# Substitutions in a nanobody against acylneuraminate cytidylyltransferase

The target is acylneuraminate cytidylyltransferase from Pseudomonadota.

Target sequence: MRIDAIVLARGGSKGIPNKNLEIVNGKPLIFWTIEQLKCCERINDIWVSSDSDEILDYSARHETQTIKRPGQLANDRASSESAWLHAVDYIEQSFQIKTNLIVAPQVTSPIRSNDDFTNAINHFLNEKADSLLSVMKLNDYFIWENKNSQFQPINYNFKNRALRQNIPHTYLENGSIYIFKTTILREHNNRLGGKITFYCMDKYKQFQIDETEDIKLCEAIMEKYQ

Starting nanobody: QVQLVESGGGSVQAGGSLRLSCAASGNTSSIYTMGWFRQGPGKEREGVASIQRISGRTYYTDSVKGRFTISQDNAKNTIYLQMNSLKPEDTAMYFCAGAREPSRHALRPEVYNYWGRGTQVTVSS

Every structure and outcome here is computed, not measured in an experiment.

## Glu101Phe and Pro102Ala

The starting nanobody is our first baseline. In its CDR3 loop, Glu101 forms a salt bridge with target Arg2 and touches target Ile97. Binder Pro102 rests against target Trp47, Phe95 and Ile97, and its backbone hydrogen-bonds to Arg2.

Together, Glu101Phe and Pro102Ala likely disfavor complex formation. No reliable binding pose emerges. Losing either the charge or the proline ring could be responsible.

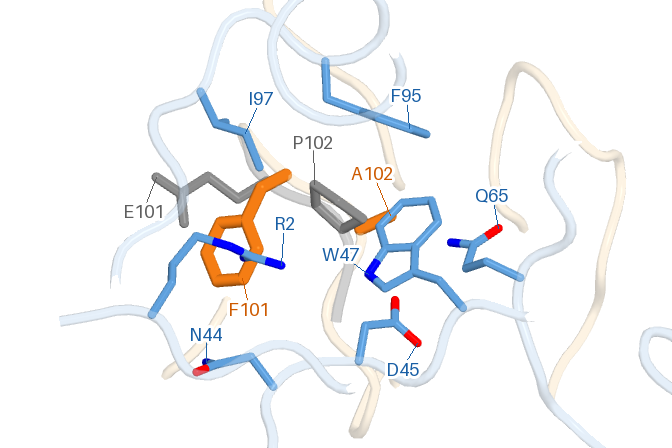
Glu101Phe and Pro102Ala overlaid on the baseline pose, with old side chains gray, new ones orange, and target residues, including Arg2, Trp47 and Phe95, blue. The close-ups each come from a single predicted structure, whose polar contacts are dashed; some don't hold up in repeat predictions, and the text doesn't count them.

## Pro102Trp

This design changes only binder Pro102, putting tryptophan beside the target's Trp47, Phe95 and Ile97.

Taken alone, Pro102Trp is predicted to bind far less tightly than the baseline. The nanobody cannot be placed with confidence, which suggests that being hydrophobic is not enough to suit this patch.

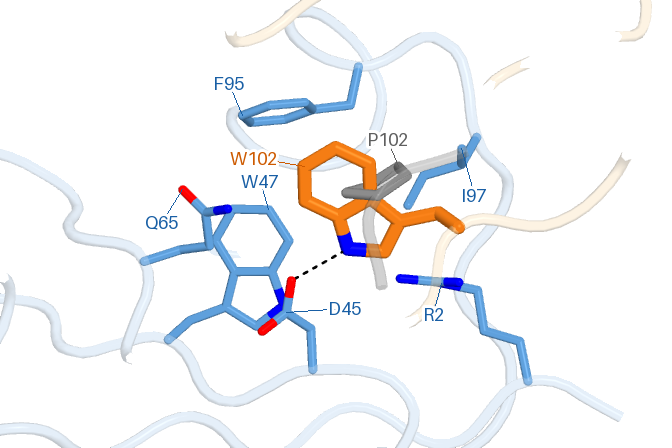
Pro102Trp beside target Arg2, Trp47, Phe95 and Ile97.

## Arg57Phe

Binder Arg57, in CDR2, pairs with target Asp45, hydrogen-bonds to the backbone of target Glu63 and Thr64, and lies against those two residues and Gln65.

Judged against the baseline, Arg57Phe confers diminished predicted binding. Phenylalanine touches only target Glu63, and binder Ser103 loses its hydrogen bond to target Asn44. The ring probably cannot make up for arginine's charge and hydrogen-bond donors.

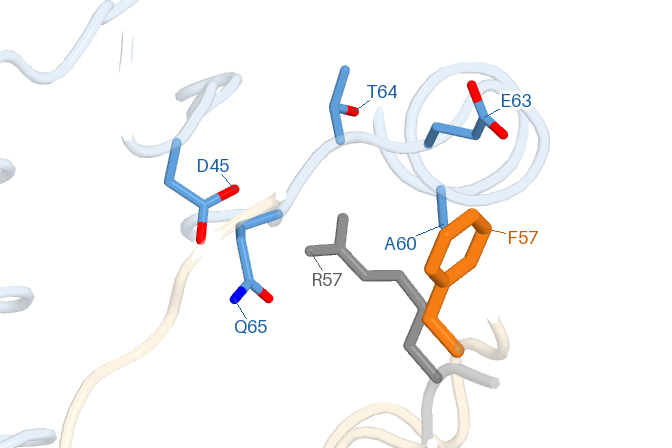
Arg57Phe with target Asp45, Glu63, Thr64 and Gln65.

## Pro102Phe

Phenylalanine, a smaller aromatic than tryptophan, now replaces binder Pro102 on the target's hydrophobic patch.

The binder with Pro102Phe is a much weaker predicted hit than the baseline. Its pose is uncertain, but proline's compact shape and restricted backbone may be what lets CDR3 fit.

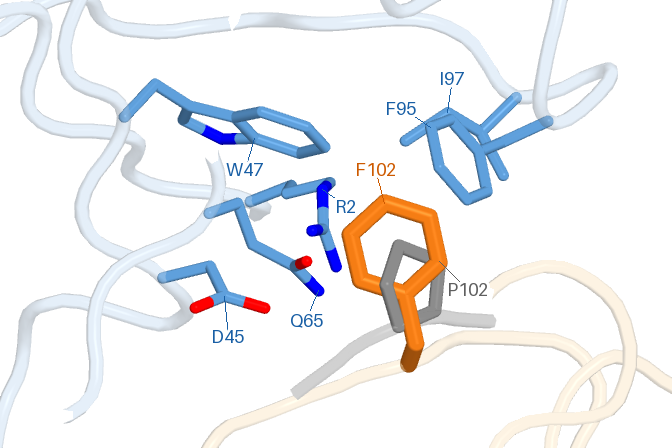
Pro102Phe near target Trp47, Phe95 and Ile97.

## Ser103His

Binder Ser103, in CDR3, hydrogen-bonds to the backbone of Asn44 in a target loop.

Assessed against the target, Ser103His shows a loss in computed affinity. Histidine touches Asn44 without that bond. Binder Arg57 and His105 also lose their bonds to the backbone of target Glu63 and Ile43, respectively, so the larger side chain may shift the wider interface.

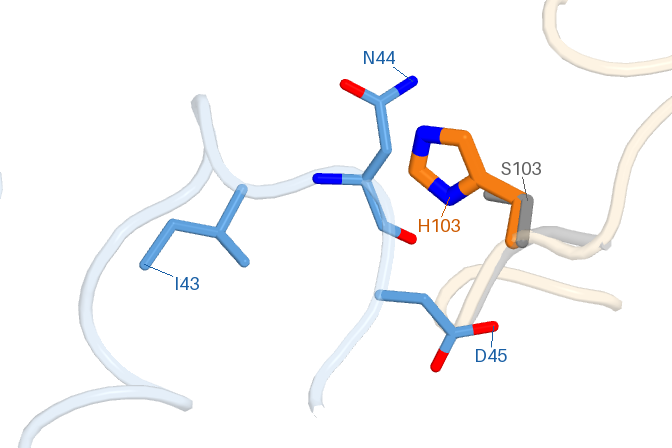
Ser103His with target Ile43, Asn44 and Asp45.

## Tyr32Trp and His105Asn

Binder Tyr32, in CDR1, leans on target Phe95. Binder His105, in CDR3, touches target Glu41 and hydrogen-bonds to the backbone of Glu41 and Ile43.

Tyr32Trp with His105Asn is predicted to strongly disfavor complex formation. Without a dependable pose, contacts cannot explain the loss or assign it to either substitution.

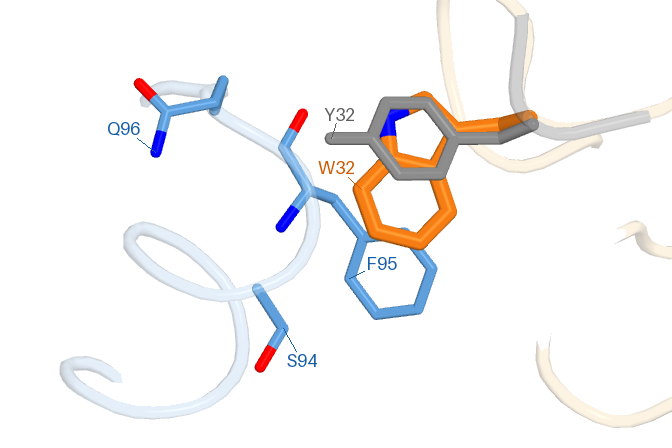
Tyr32Trp overlaid on the baseline pose near target Ser94, Phe95 and Gln96.

## Glu101Leu and Ser103Thr

Leucine replaces binder Glu101, the charged partner of target Arg2. Threonine adds a methyl group at binder Ser103, beside the backbone of target Asn44.

This variant is expected to bind far less tightly than the baseline, and its placement is unresolved. Leucine cannot form the salt bridge and threonine may crowd the loop, but the design does not separate these effects.

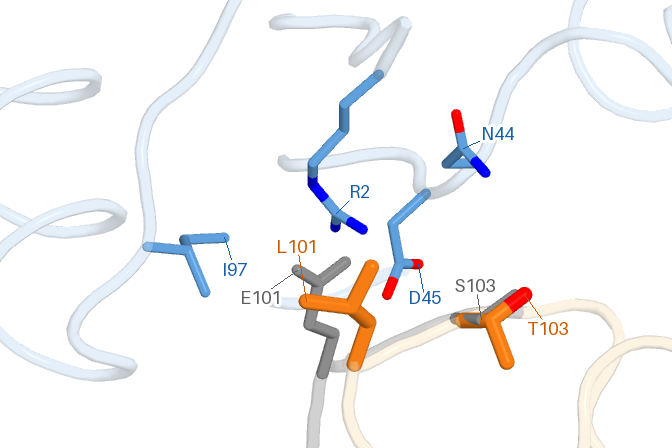
Glu101Leu and Ser103Thr with target Arg2, Asn44, Asp45 and Ile97.

## Pro102Leu

Here a branched aliphatic side chain replaces binder Pro102 against target Trp47, Phe95 and Ile97.

Relative to the baseline, Pro102Leu greatly diminishes modelled binding. Again no trustworthy pose appears, so the problem seems to extend beyond aromatic rings to added bulk or the loss of proline's rigidity.

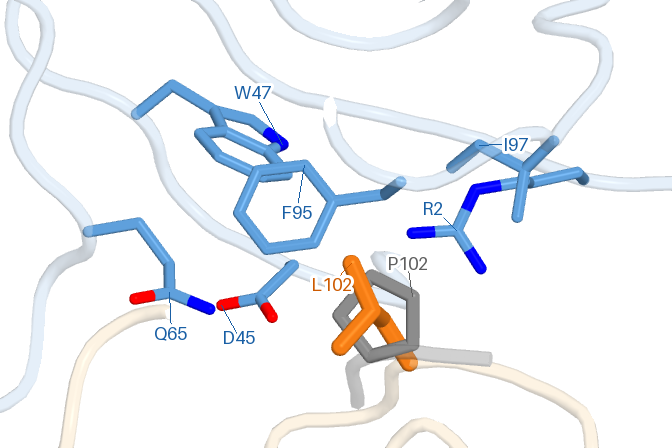
Pro102Leu beside target Trp47, Phe95 and Ile97.

## Arg104Ser

Binder Arg104, in CDR3, hydrogen-bonds to the backbone of target Lys38, Cys40 and Ile43. It also lies along target Lys38, Asn44, Asp45 and Ile46, sharing a backbone-to-backbone bond with Asn44.

The binder with Arg104Ser is predicted to be a far weaker hit than the baseline. No convincing complex results. Serine is presumably too short to replace a guanidinium group that reaches several carbonyls at once.

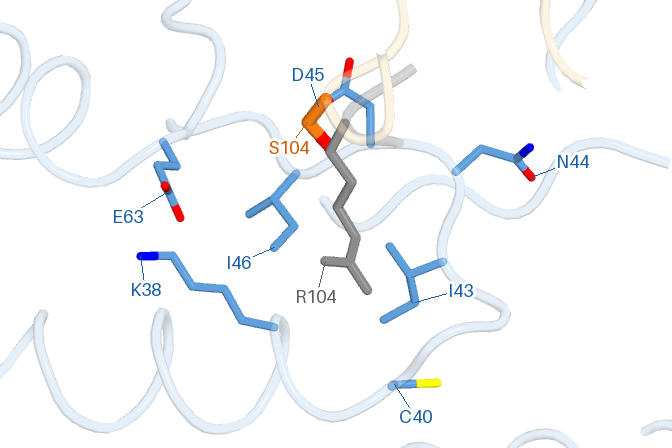
Arg104Ser overlaid on the baseline pose near target Lys38, Cys40, Ile43 and Asn44.

## Pro102Phe and Ser103Thr

These substitutions alter neighbors in the binder: Pro102 on the target's hydrophobic patch and Ser103 at target Asn44.

The variant shows a large loss in predicted affinity, with no reliable pose. Pro102Phe alone already does this, and threonine evidently does not rescue it.

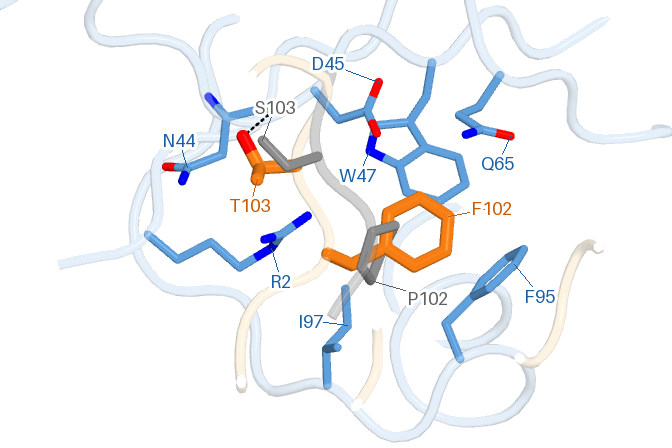
Pro102Phe and Ser103Thr with target Asn44, Trp47, Phe95 and Ile97.

## Tyr32Met and Glu101Asp

Methionine replaces binder Tyr32 against target Phe95, while aspartate shortens binder Glu101, which reaches target Arg2 and Ile97.

The pair likely disfavors complex formation. Met32 still touches Phe95, but Asp101 only grazes its partners. Binder Pro102 loses target Trp47, and binder Arg57 trades bonds to the backbone of target Glu63 and Thr64 for one to Ala60. Aspartate may be too short for the salt bridge, though methionine could share the blame.

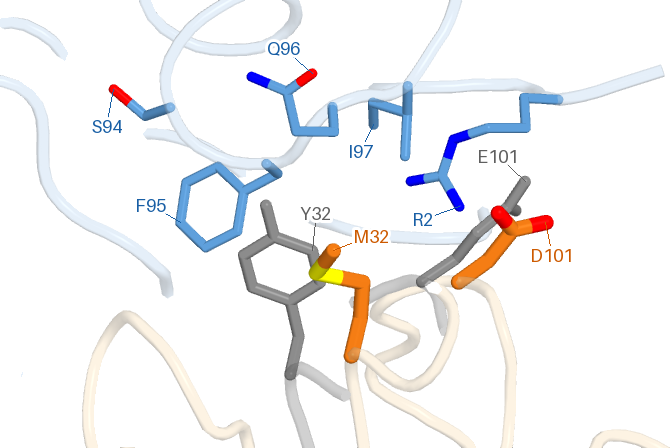
Tyr32Met and Glu101Asp with target Arg2, Phe95 and Ile97.

## Ile54Gln

Binder Ile54, in CDR2, only brushes Ser94 on a target helix. Glutamine makes this position polar.

Taken alone, Ile54Gln is predicted to bind more tightly than the baseline, and it is carried forward. Gln54 finds no stable partner. Binder Arg57 gains a bond to the backbone of target Ala60 and loses that to Glu63, while binder Gln52 loses its bond to target Gln65. These contacts do not readily explain the gain.

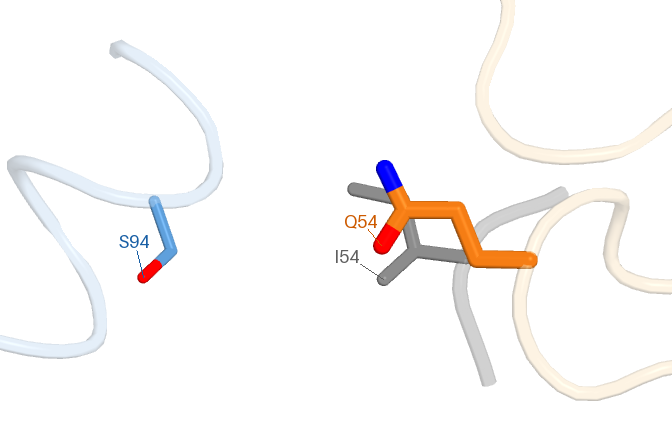
Ile54Gln beside target Ser94.

## Tyr32Ser and His105Phe

In the Ile54Gln baseline, binder Tyr32 touches target Phe95 and also hydrogen-bonds to target Gln65. Binder His105 still bonds to the backbone of target Glu41 and Ile43.

Judged against this baseline, Tyr32Ser with His105Phe confers improved predicted binding, so both are kept. The old hydrogen bonds disappear: Ser32 scarcely reaches Phe95, and Phe105 rests against Glu41. Binder Gln54 now meets target Phe95, and binder Pro102 gains packing against target Arg2. The loops may settle more snugly, although neither substitution can be credited alone.

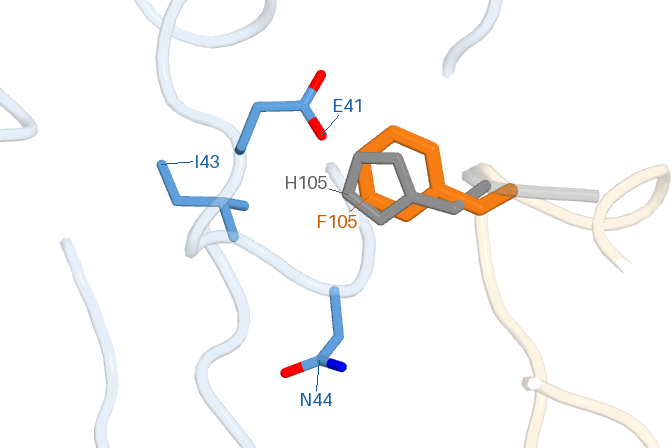
His105Phe with target Glu41, Ile43 and Asn44.

## Gln52Arg

In the current baseline, binder Gln52 in CDR2 again hydrogen-bonds to Gln65 on a target strand.

The binder with Gln52Arg is a stronger predicted hit and becomes the baseline. Arg52 lies against Gln65 and forms a salt bridge with target Asp45, while binder Gln54 gains a hydrogen bond to target Tyr90. Arginine's reach and positive charge plausibly suit this acidic spot.

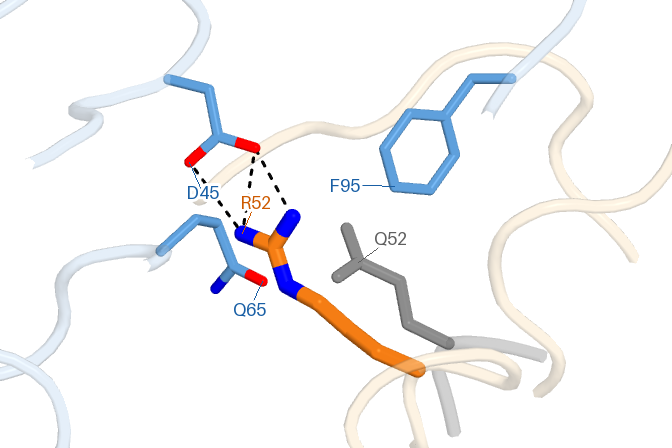
Gln52Arg with target Asp45, Gln65 and Phe95.

## Arg52Tyr and Ser103Thr

Both binder positions now engage target Asp45, Arg52 through its salt bridge and Ser103 through a backbone hydrogen bond.

Compared with the baseline, this variant shows a large loss in computed affinity and is set aside. Thr103 retains the backbone bond, and binder Tyr59 gains contact with target Glu63. Tyr52 touches target Gln65 but makes no salt bridge. That is a likely cause, though threonine is never tested alone.

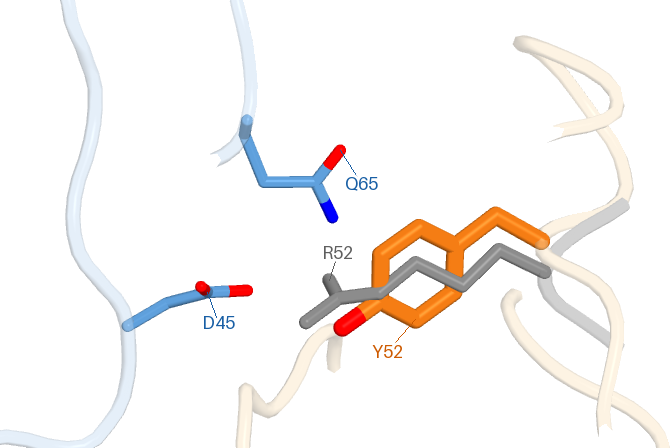
Arg52Tyr with target Asp45 and Gln65.

## The resulting nanobody

The best design carries Tyr32Ser, Gln52Arg, Ile54Gln and His105Phe. It is predicted to bind far better than the start, with a confidently modelled interface.

Final sequence: QVQLVESGGGSVQAGGSLRLSCAASGNTSSISTMGWFRQGPGKEREGVASIRRQSGRTYYTDSVKGRFTISQDNAKNTIYLQMNSLKPEDTAMYFCAGAREPSRFALRPEVYNYWGRGTQVTVSS

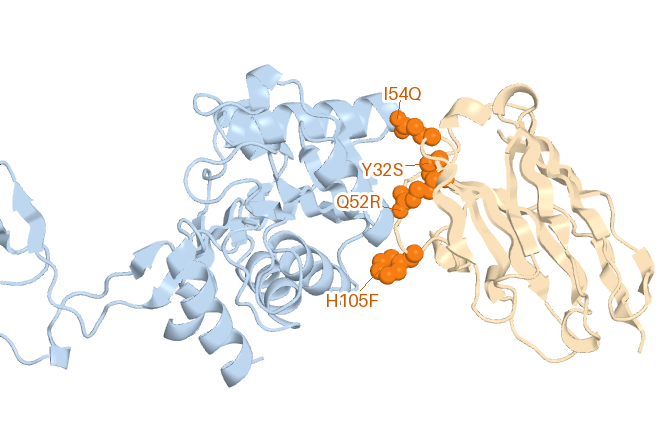
The whole complex, with the target pale blue, the binder pale orange and the substituted side chains as orange spheres.

## What this target wants from a binder

The predictions favor preserving the binder's CDR3 core. Glu101 supplies an acid long enough to reach target Arg2, and Pro102 fits against target Trp47, Phe95 and Ile97. A small Ser103 sits by target Asp45, while Arg104 bonds to the target backbone at Lys38, Cys40 and Ile43. Binder Arg108, never varied, adds a salt bridge to target Glu41.

Around that core, they favor binder Arg52 opposite target Asp45, a polar Gln54 by target Tyr90 and Phe95, and Arg57 as a donor to the target backbone. A small Ser32 and an aromatic Phe105 are favored as a pair.

They argue against large hydrophobic residues at binder position 102, histidine at 103, serine at 104 and phenylalanine at 57. Replacing Glu101 or Arg52 also looks costly, although that evidence comes from paired substitutions, apart from the gain with Gln52Arg itself.